The target is the heterocyst frequency control protein PatD, from Cyanophyceae.

Target sequence: MTAPPYLEQVRVLQQALDEPIWEQALIEPTQLKQQIQTVKELYTQYQWLSQPDVVEENLAQRFRSIVVEIDKQLRLLEIDGLFLQNARQAATQTQRRDQIRDRLVLLNRYCEALLQL

Starting minibinder sequence: MSSSEREALEEMRERQKRLRKSAKEFLAGLKSRLRKSKSEKEKEELRKNIKIVEDVLEELDRSEQ

Here is the predicted structure of the unmutated complex.
Amino acid sequence: MTAPPYLEQVRVLQQALDEPIWEQALIEPTQLKQQIQTVKELYTQYQWLSQPDVVEENLAQRFRSIVVEIDKQLRLLEIDGLFLQNARQAATQTQRRDQIRDRLVLLNRYCEALLQL
Amino acid sequence: MSSSEREALEEMRERQKRLRKSAKEFLAGLKSRLRKSKSEKEKEELRKNIKIVEDVLEELDRSEQ
């Protein structure tokens, strides 16, 4: 028996968020834009909100709540990228990179929460 | 909910408040640069970034209701 299709899509997104390429992308603005767009496109390819095939209302509501947070955090990740791209001081750049790292960890945790529903 | 999970949620809310404030300041800076720019290519990129930041701020306002 194979895992349900939406769970595999969540795992694919989680893996993309955990890739080592992010550290190099944090140094190169064009690559950072590409990686952010890649994870947004993976998220968009899912129709997670249109396919909650869960009978229990409480579980469906938790699923939807987590997906809403993933959507918001991906939008904030795009803002993080703009902040880093426009930072001129090294200290500010370091701070923006740390913020992106923290958001990637948070997104990974949301993906893990979906996998354990 | 564990104490660790509660602390993580509270930290996330505080980070979002700081991000909102930073985004508003960043937006004001983008608009100022747009007014001063003489490059049409730069103006077009600034308008695009302004829209991105404005859309995110509007979404944050809606989700906090």
């Amino acid at each position: 028996m194979t895992a349900p299709p939406y769970l595999e899509q969540v795992r694919v997104l989680q893996q993309a968020l955990d890739e080592p390429i992010w550290e190099q992308a944090l140094i190169e603005p064009t690559q950072l834009k590409q990686q952010i767009q890649t994870v947004k496109e993976l998220y968009t390819q899912y129709q997670w909100l249109s396919q909650p095939d869960v009978v229990e209302e409480n579980l469906a509501q938790r699923f939807r709540s987590i997906v809403v947070e993933i959507d918001k955090q991906l939008r904030l990740l795009e803002i993080d990228g703009l902040f880093l791209q426009n930072a001129r001081q090294a200290a500010t750049q370091t701070q923006r990179r740390d913020q992106i790292r923290d958001r990637l960890v948070l997104l990974n945790r949301y993906c893990e929460a979906l996998l354990q529903l | 909910m564990s104490s660790s999970e509660r602390e993580a949620l509270e930290e996330m809310r505080e980070r979002q408040k700081r991000l909102r404030k930073s985004a508003k300041e960043f937006l004001a800076g983008l608009k100022s640069r747009l007014r001063k720019s003489k490059s049409e290519k730069e103006k077009e990129e600034l308008r695009k970034n302004i829209k991105i930041v404005e859309d995110v701020l509007e979404e944050l306002d809606r989700s906090e209701q």

All structures and binding outcomes here are predictions, with no measured affinities behind them.

The first candidate makes the substitution E59->S in the binder's second helix, and predicted binding is essentially unchanged. E59 sits near the like charge of target D71, whereas serine hydrogen-bonds to target R75 and rests against it. Binder N49 meanwhile loses contact with target L82. Removing the repulsion this way brings no clear gain, so the starting design remains the running best.

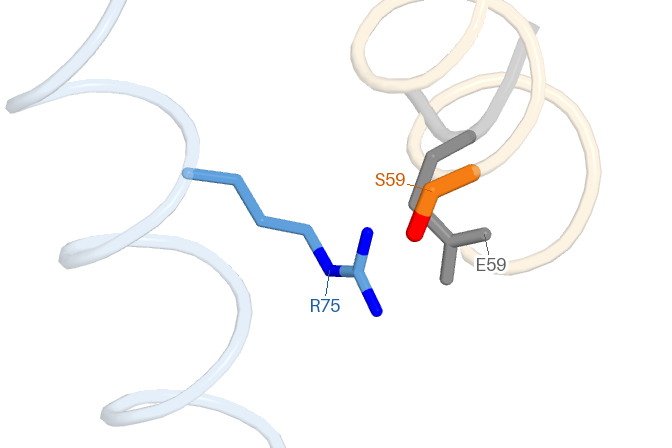
E59->S beside target R75, with the old side chain gray, the new one orange and target residues blue. Dashes in these pictures mark polar contacts in a single prediction; the description keeps to bonds found in a majority of the models.

With M12->W, in the first helix, predicted binding is reduced. The methionine has no consistent contact with the target, and with tryptophan the complex can no longer be placed reliably. The bulky ring may be hard to accommodate, but the contacts offer no explanation.

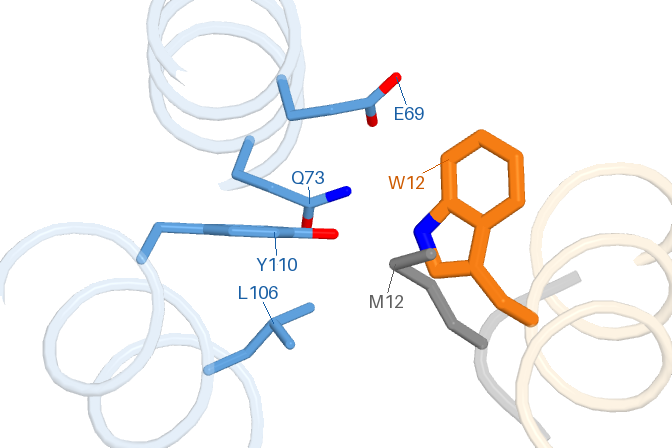
M12->W with target E69, Q73, L106 and Y110.

E59->M improves predicted binding by a large margin. In place of an acid near target D71, there is now a flexible, nonpolar side chain lying against target K72, R75 and L76, and binder Q16 gains a hydrogen bond to K72. Lysine and arginine have long hydrocarbon stems, which together with the leucine probably make a good surface for methionine. Since serine also removes the charge without helping, the added packing is the likelier source of the gain. This becomes the running best.

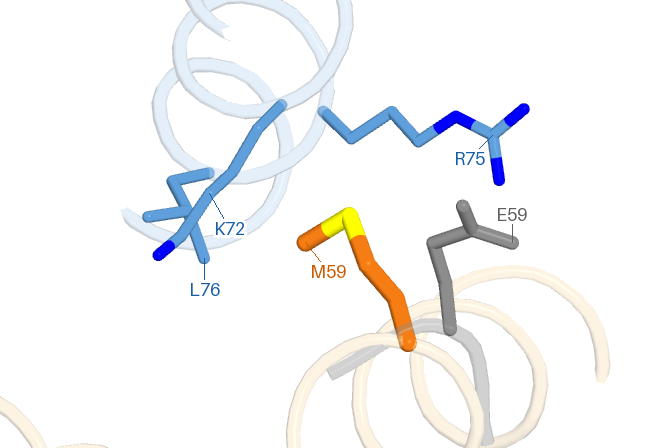
E59->M with target K72, R75 and L76.

Substituting M59->W reduces predicted binding. Tryptophan keeps target K72 and R75 and reaches V68, but gives up L76. I infer that the rigid ring cannot settle toward the leucine as methionine does, so M59 stays.

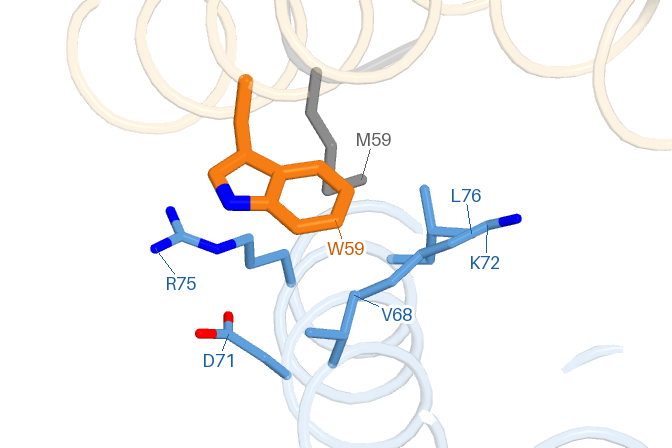
M59->W with target V68, D71, K72, R75 and L76.

Predicted binding is about the same after N49->D, in the second helix. Asparagine and aspartate are similar in shape, and both lie against target L82. The new charge finds no partner in this model, and the substitution is not kept.

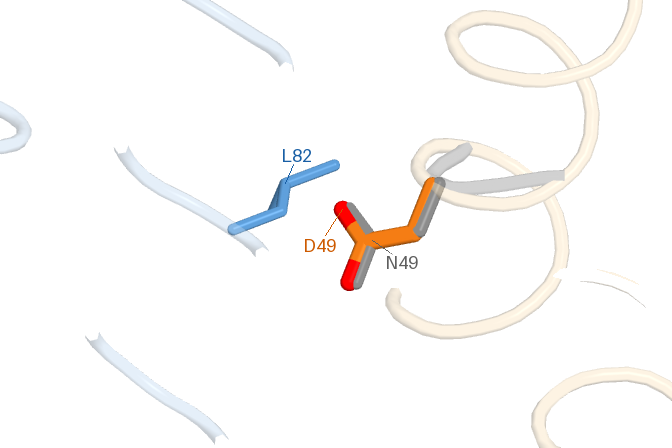
N49->D beside target L82.

R33->Q, in the first helix, also leaves predicted binding unchanged. In the running best the arginine only grazes target N86, and the shorter glutamine makes no lasting contact. That interaction seems to contribute little, and R33 remains.

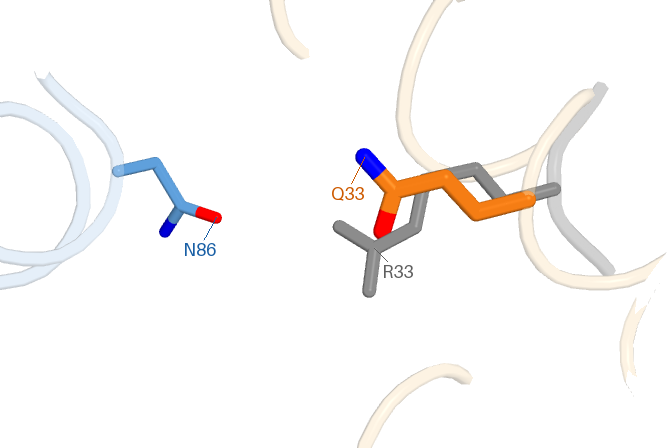
R33->Q beside target N86.

The next candidate carries A23->Y, and predicted binding is sharply reduced. The alanine, in the first helix, just brushes target F83, while tyrosine reaches L76, I79 and F83. That looks attractive until we notice that binder L19 has lost both L76 and F83. The ring probably wedges into a space too tight for it and disturbs the surrounding fit.

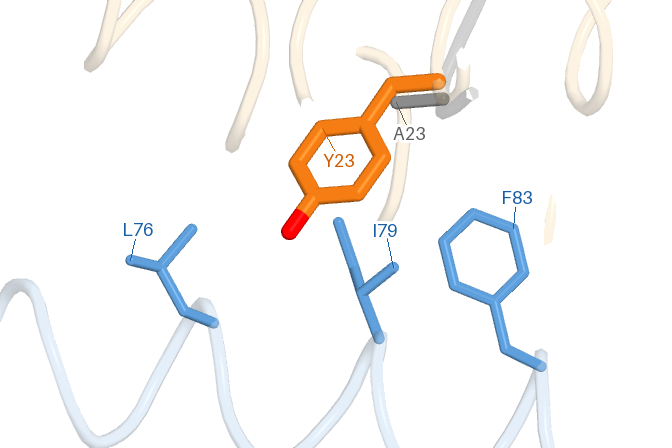
A23->Y with target L76, I79 and F83.

For F26->Y, predicted binding is reduced. Both rings lie against target L82, F83 and N86, so the contacts do not account for the difference. The added hydroxyl may be costly to bury beside a largely nonpolar surface.

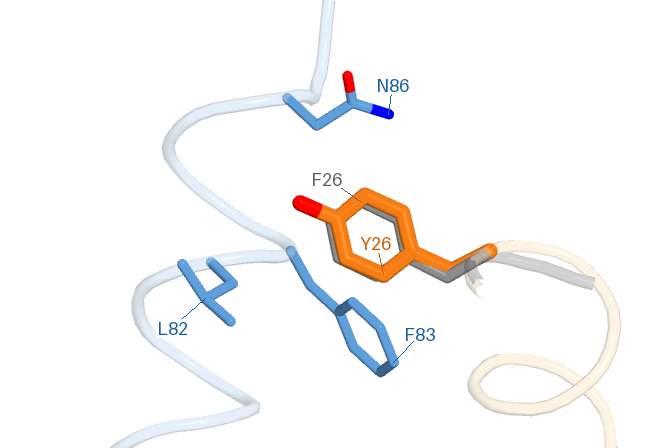
F26->Y with target L82, F83 and N86.

Combining S22->D, A23->N and N49->K greatly reduces predicted binding. The original residues at 22 and 23 touch target F83, and N49 touches L82; the candidate has no dependable binding arrangement. Charged and polar groups may suit this hydrophobic patch poorly, though the loss cannot be assigned to any one substitution.

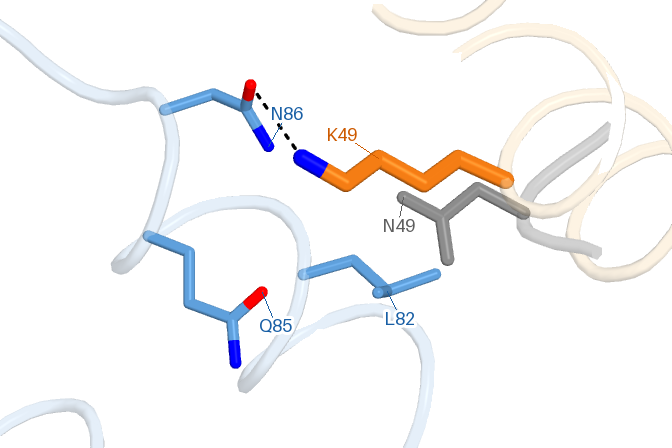
N49->K with target L82, Q85 and N86.

Predicted binding drops steeply with I52->Q, V56->R and M59->A together. These positions run along one face of the second helix, where I52 meets target E78, V56 meets R75 and I79, and M59 meets K72, R75 and L76. The altered binder cannot be positioned with confidence. Stripping away that nonpolar ridge and putting an arginine opposite R75 are both plausible causes, which this candidate does not separate.

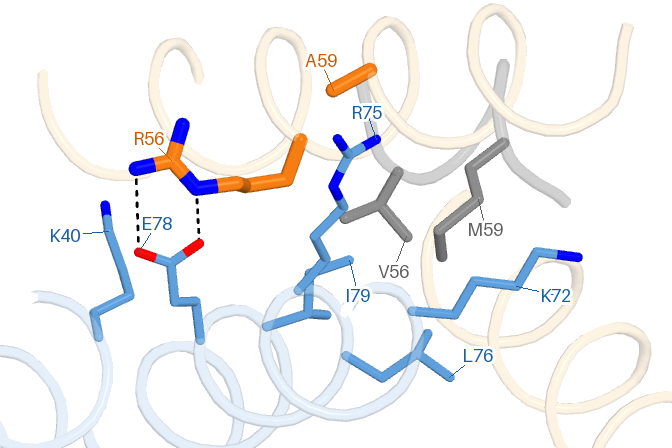
V56->R and M59->A with target K40, K72, R75, L76, E78 and I79.

V53->I makes no appreciable difference to predicted binding. Either branched side chain in this second-helix position rests on target I79. The extra carbon appears to be tolerated without adding anything useful, and valine is retained.

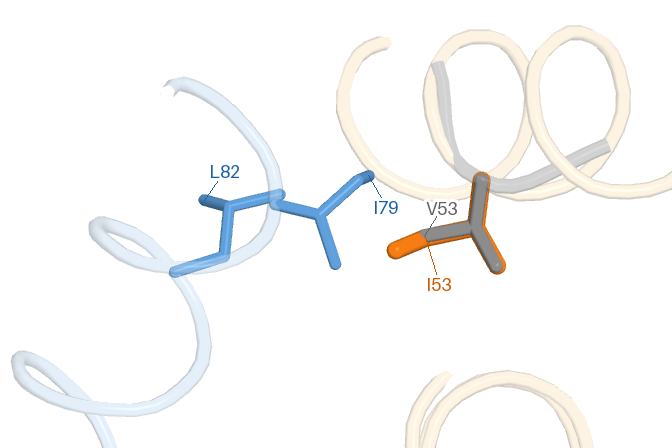
V53->I with target I79 and L82.

On its own, M59->A strongly reduces predicted binding. Alanine still touches target R75 but is too short for K72 and L76. This supports the idea that methionine's reach matters, and shows that this substitution could be enough to explain a large loss in the earlier triple candidate.

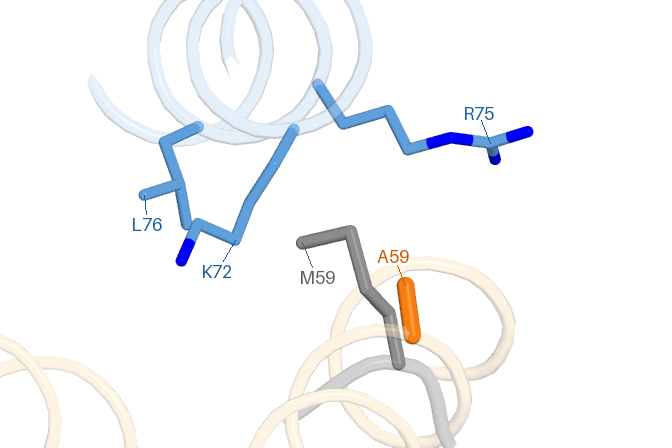
M59->A with target K72, R75 and L76.

With L19->V, in the first helix, predicted binding is effectively unchanged. Leucine sits against target L76 and F83, whereas valine only skims L76 and R103. The leucine's packing therefore seems dispensable, which suggests that its loss alone does not explain the A23->Y result. The running best keeps L19.

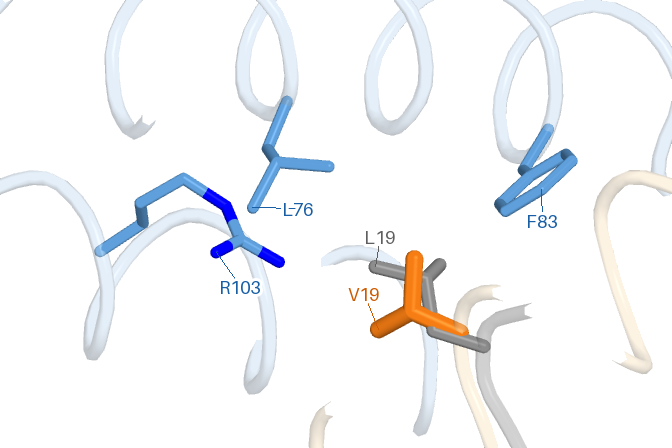
L19->V with target L76, F83 and R103.

V56->E gives a large reduction in predicted binding. Glutamate keeps valine's contacts with target R75 and I79 and even forms a salt bridge with R75, but it also comes close to the negative charge of target E78. That repulsion, plus the cost of partly burying a carboxylate against I79, probably outweighs the bridge.

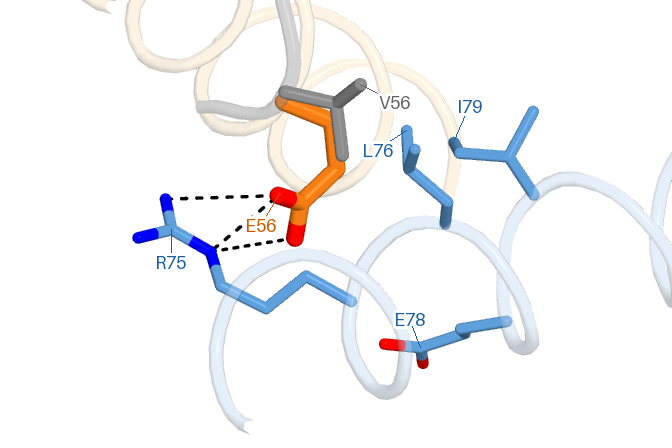
V56->E with target R75, L76, E78 and I79.

After F26->G, predicted binding is roughly unchanged. The ring's packing against target L82, F83 and N86 gives way to glancing contact with F83 and R96, and the neighbors rearrange. Binder S22 hydrogen-bonds to target R96, and binder L30 and R33 settle against N86, while L19 loses L76 and F83 and S22 loses F83. The new contacts may compensate for the old, so an aromatic ring here is apparently not essential. The glycine is not carried forward.

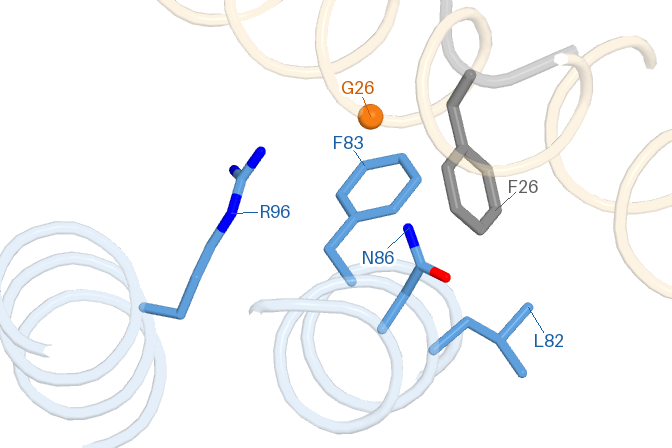
F26->G with target L82, F83, N86 and R96.

The candidate with F26->I, V56->I and S63->D shows greatly reduced predicted binding. Beforehand, F26 covers target L82, F83 and N86, V56 meets R75 and I79, and S63, near the end of the second helix, lightly touches K72. Afterward there is no trustworthy bound structure to inspect. The isoleucines might fit badly despite being hydrophobic, but none of these substitutions is tested alone.

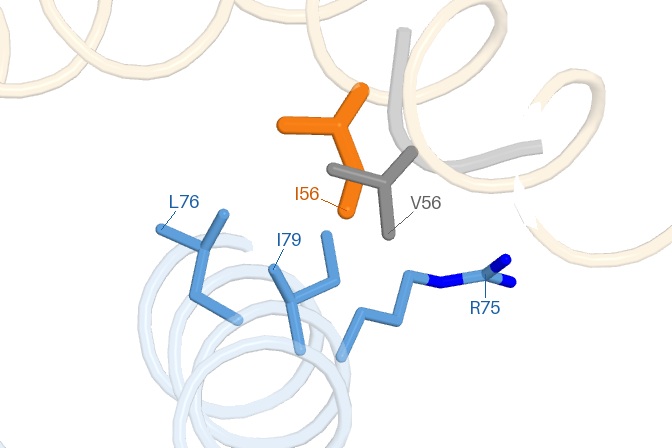
V56->I with target R75, L76 and I79.

Together, M12->R, A23->G and F26->L improve predicted binding. R12, like the methionine, has no consistent target contact, and G23 brushes target F83 as alanine did. L26 preserves the contacts with L82, F83 and N86. Elsewhere, binder I52 gains target L82, while Q16 loses its hydrogen bond to K72. Smaller residues at 23 and 26 may let the helices seat more snugly, although the credit belongs to the set. All three enter the running best.

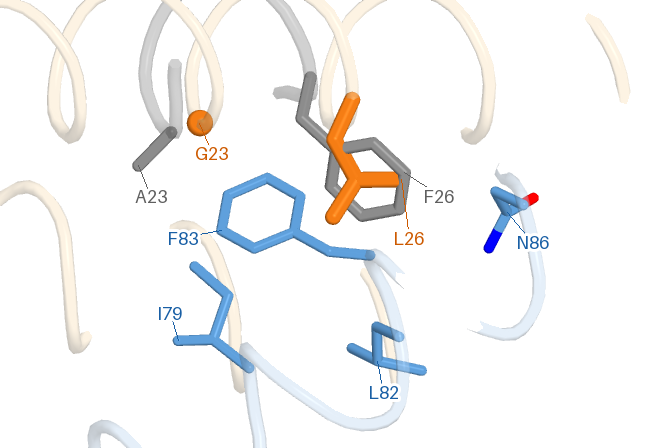
F26->L and A23->G with target I79, L82, F83 and N86.

Predicted binding is heavily reduced by L26->V, E45->Q and I52->P, made together. In the running best, L26 meets target L82, F83 and N86, E45 forms a salt bridge with target K33, and I52 lies against E78 and L82. The candidate yields no reliable placement. Proline within the second helix is a natural suspect because it breaks backbone hydrogen bonding, but the neutralized acid and the shorter residue at 26 could also contribute.

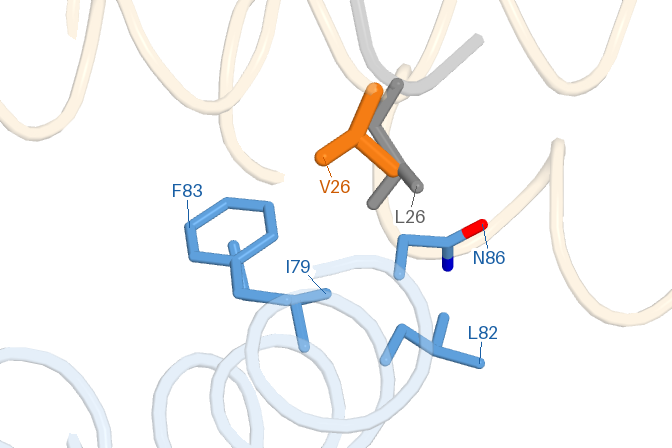
L26->V with target I79, L82, F83 and N86.

Tried again on the current running best, N49->D improves predicted binding. Aspartate keeps the contact with target L82 and now forms a salt bridge with target K33, while binder E45 loses its own bridge to that lysine. Position 49 may hold K33 in a better geometry. The same substitution made no bridge and no difference earlier, so its value seems to depend on the surrounding design. It is kept.

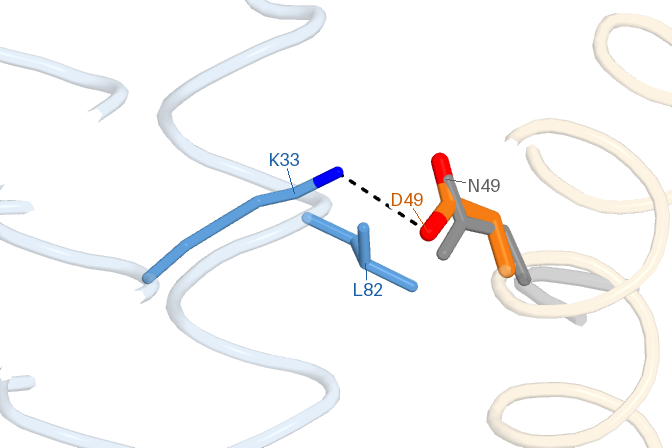
N49->D with target K33 and L82.

That candidate is the best of the run. It carries M12->R, A23->G, F26->L, N49->D and E59->M, its interface is modelled with confidence, and its predicted binding is greatly improved over the start.

Final sequence: MSSSEREALEERRERQKRLRKSGKELLAGLKSRLRKSKSEKEKEELRKDIKIVEDVLEMLDRSEQ

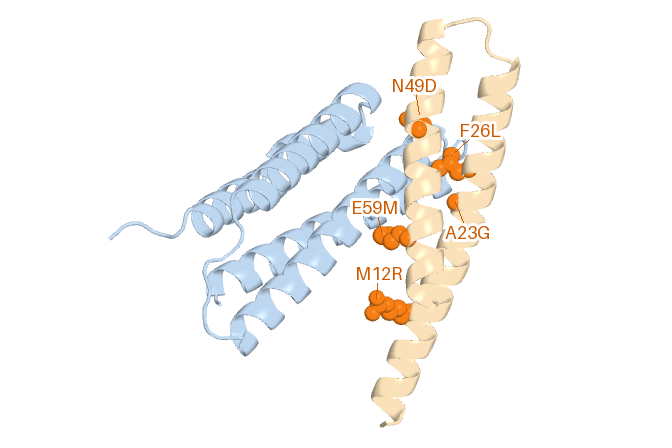
The whole final complex, with the target pale blue, the binder pale orange and the side chains that differ from the start as orange spheres.

For this target, the predictions favor a mostly nonpolar binder face laid along the helical surface from target K72 to N86. The clearest preference is at binder position 59, where flexible methionine reaches target K72 and L76 and outperforms glutamate, serine, alanine and tryptophan. The ridge continues through valine at 56, against R75 and I79, valine or isoleucine at 53, against I79, and isoleucine at 52, against E78 and L82. At its edge, aspartate at 49 can pair with target K33, given the right background.

On the first helix, the predictions favor a small residue at 23 and accommodate leucine at 26, against target L82, F83 and N86, though glycine and leucine at these positions help only as part of a set. L19 and S22 also meet F83, and R33 hydrogen-bonds to N86, but 19 tolerates valine and 33 glutamine. R12 ends up near the like charge of target K72, so there is no evidence that arginine itself is wanted there.

The predictions argue against tryptophan at 12 or 59, tyrosine at 23 or 26, and glutamate at 56, even with a salt bridge on offer. Less certainly, they discourage proline in the second helix and several polar substitutions at once over the hydrophobic patch. Throughout, how well a side chain fits appears to matter more than how many target residues it touches.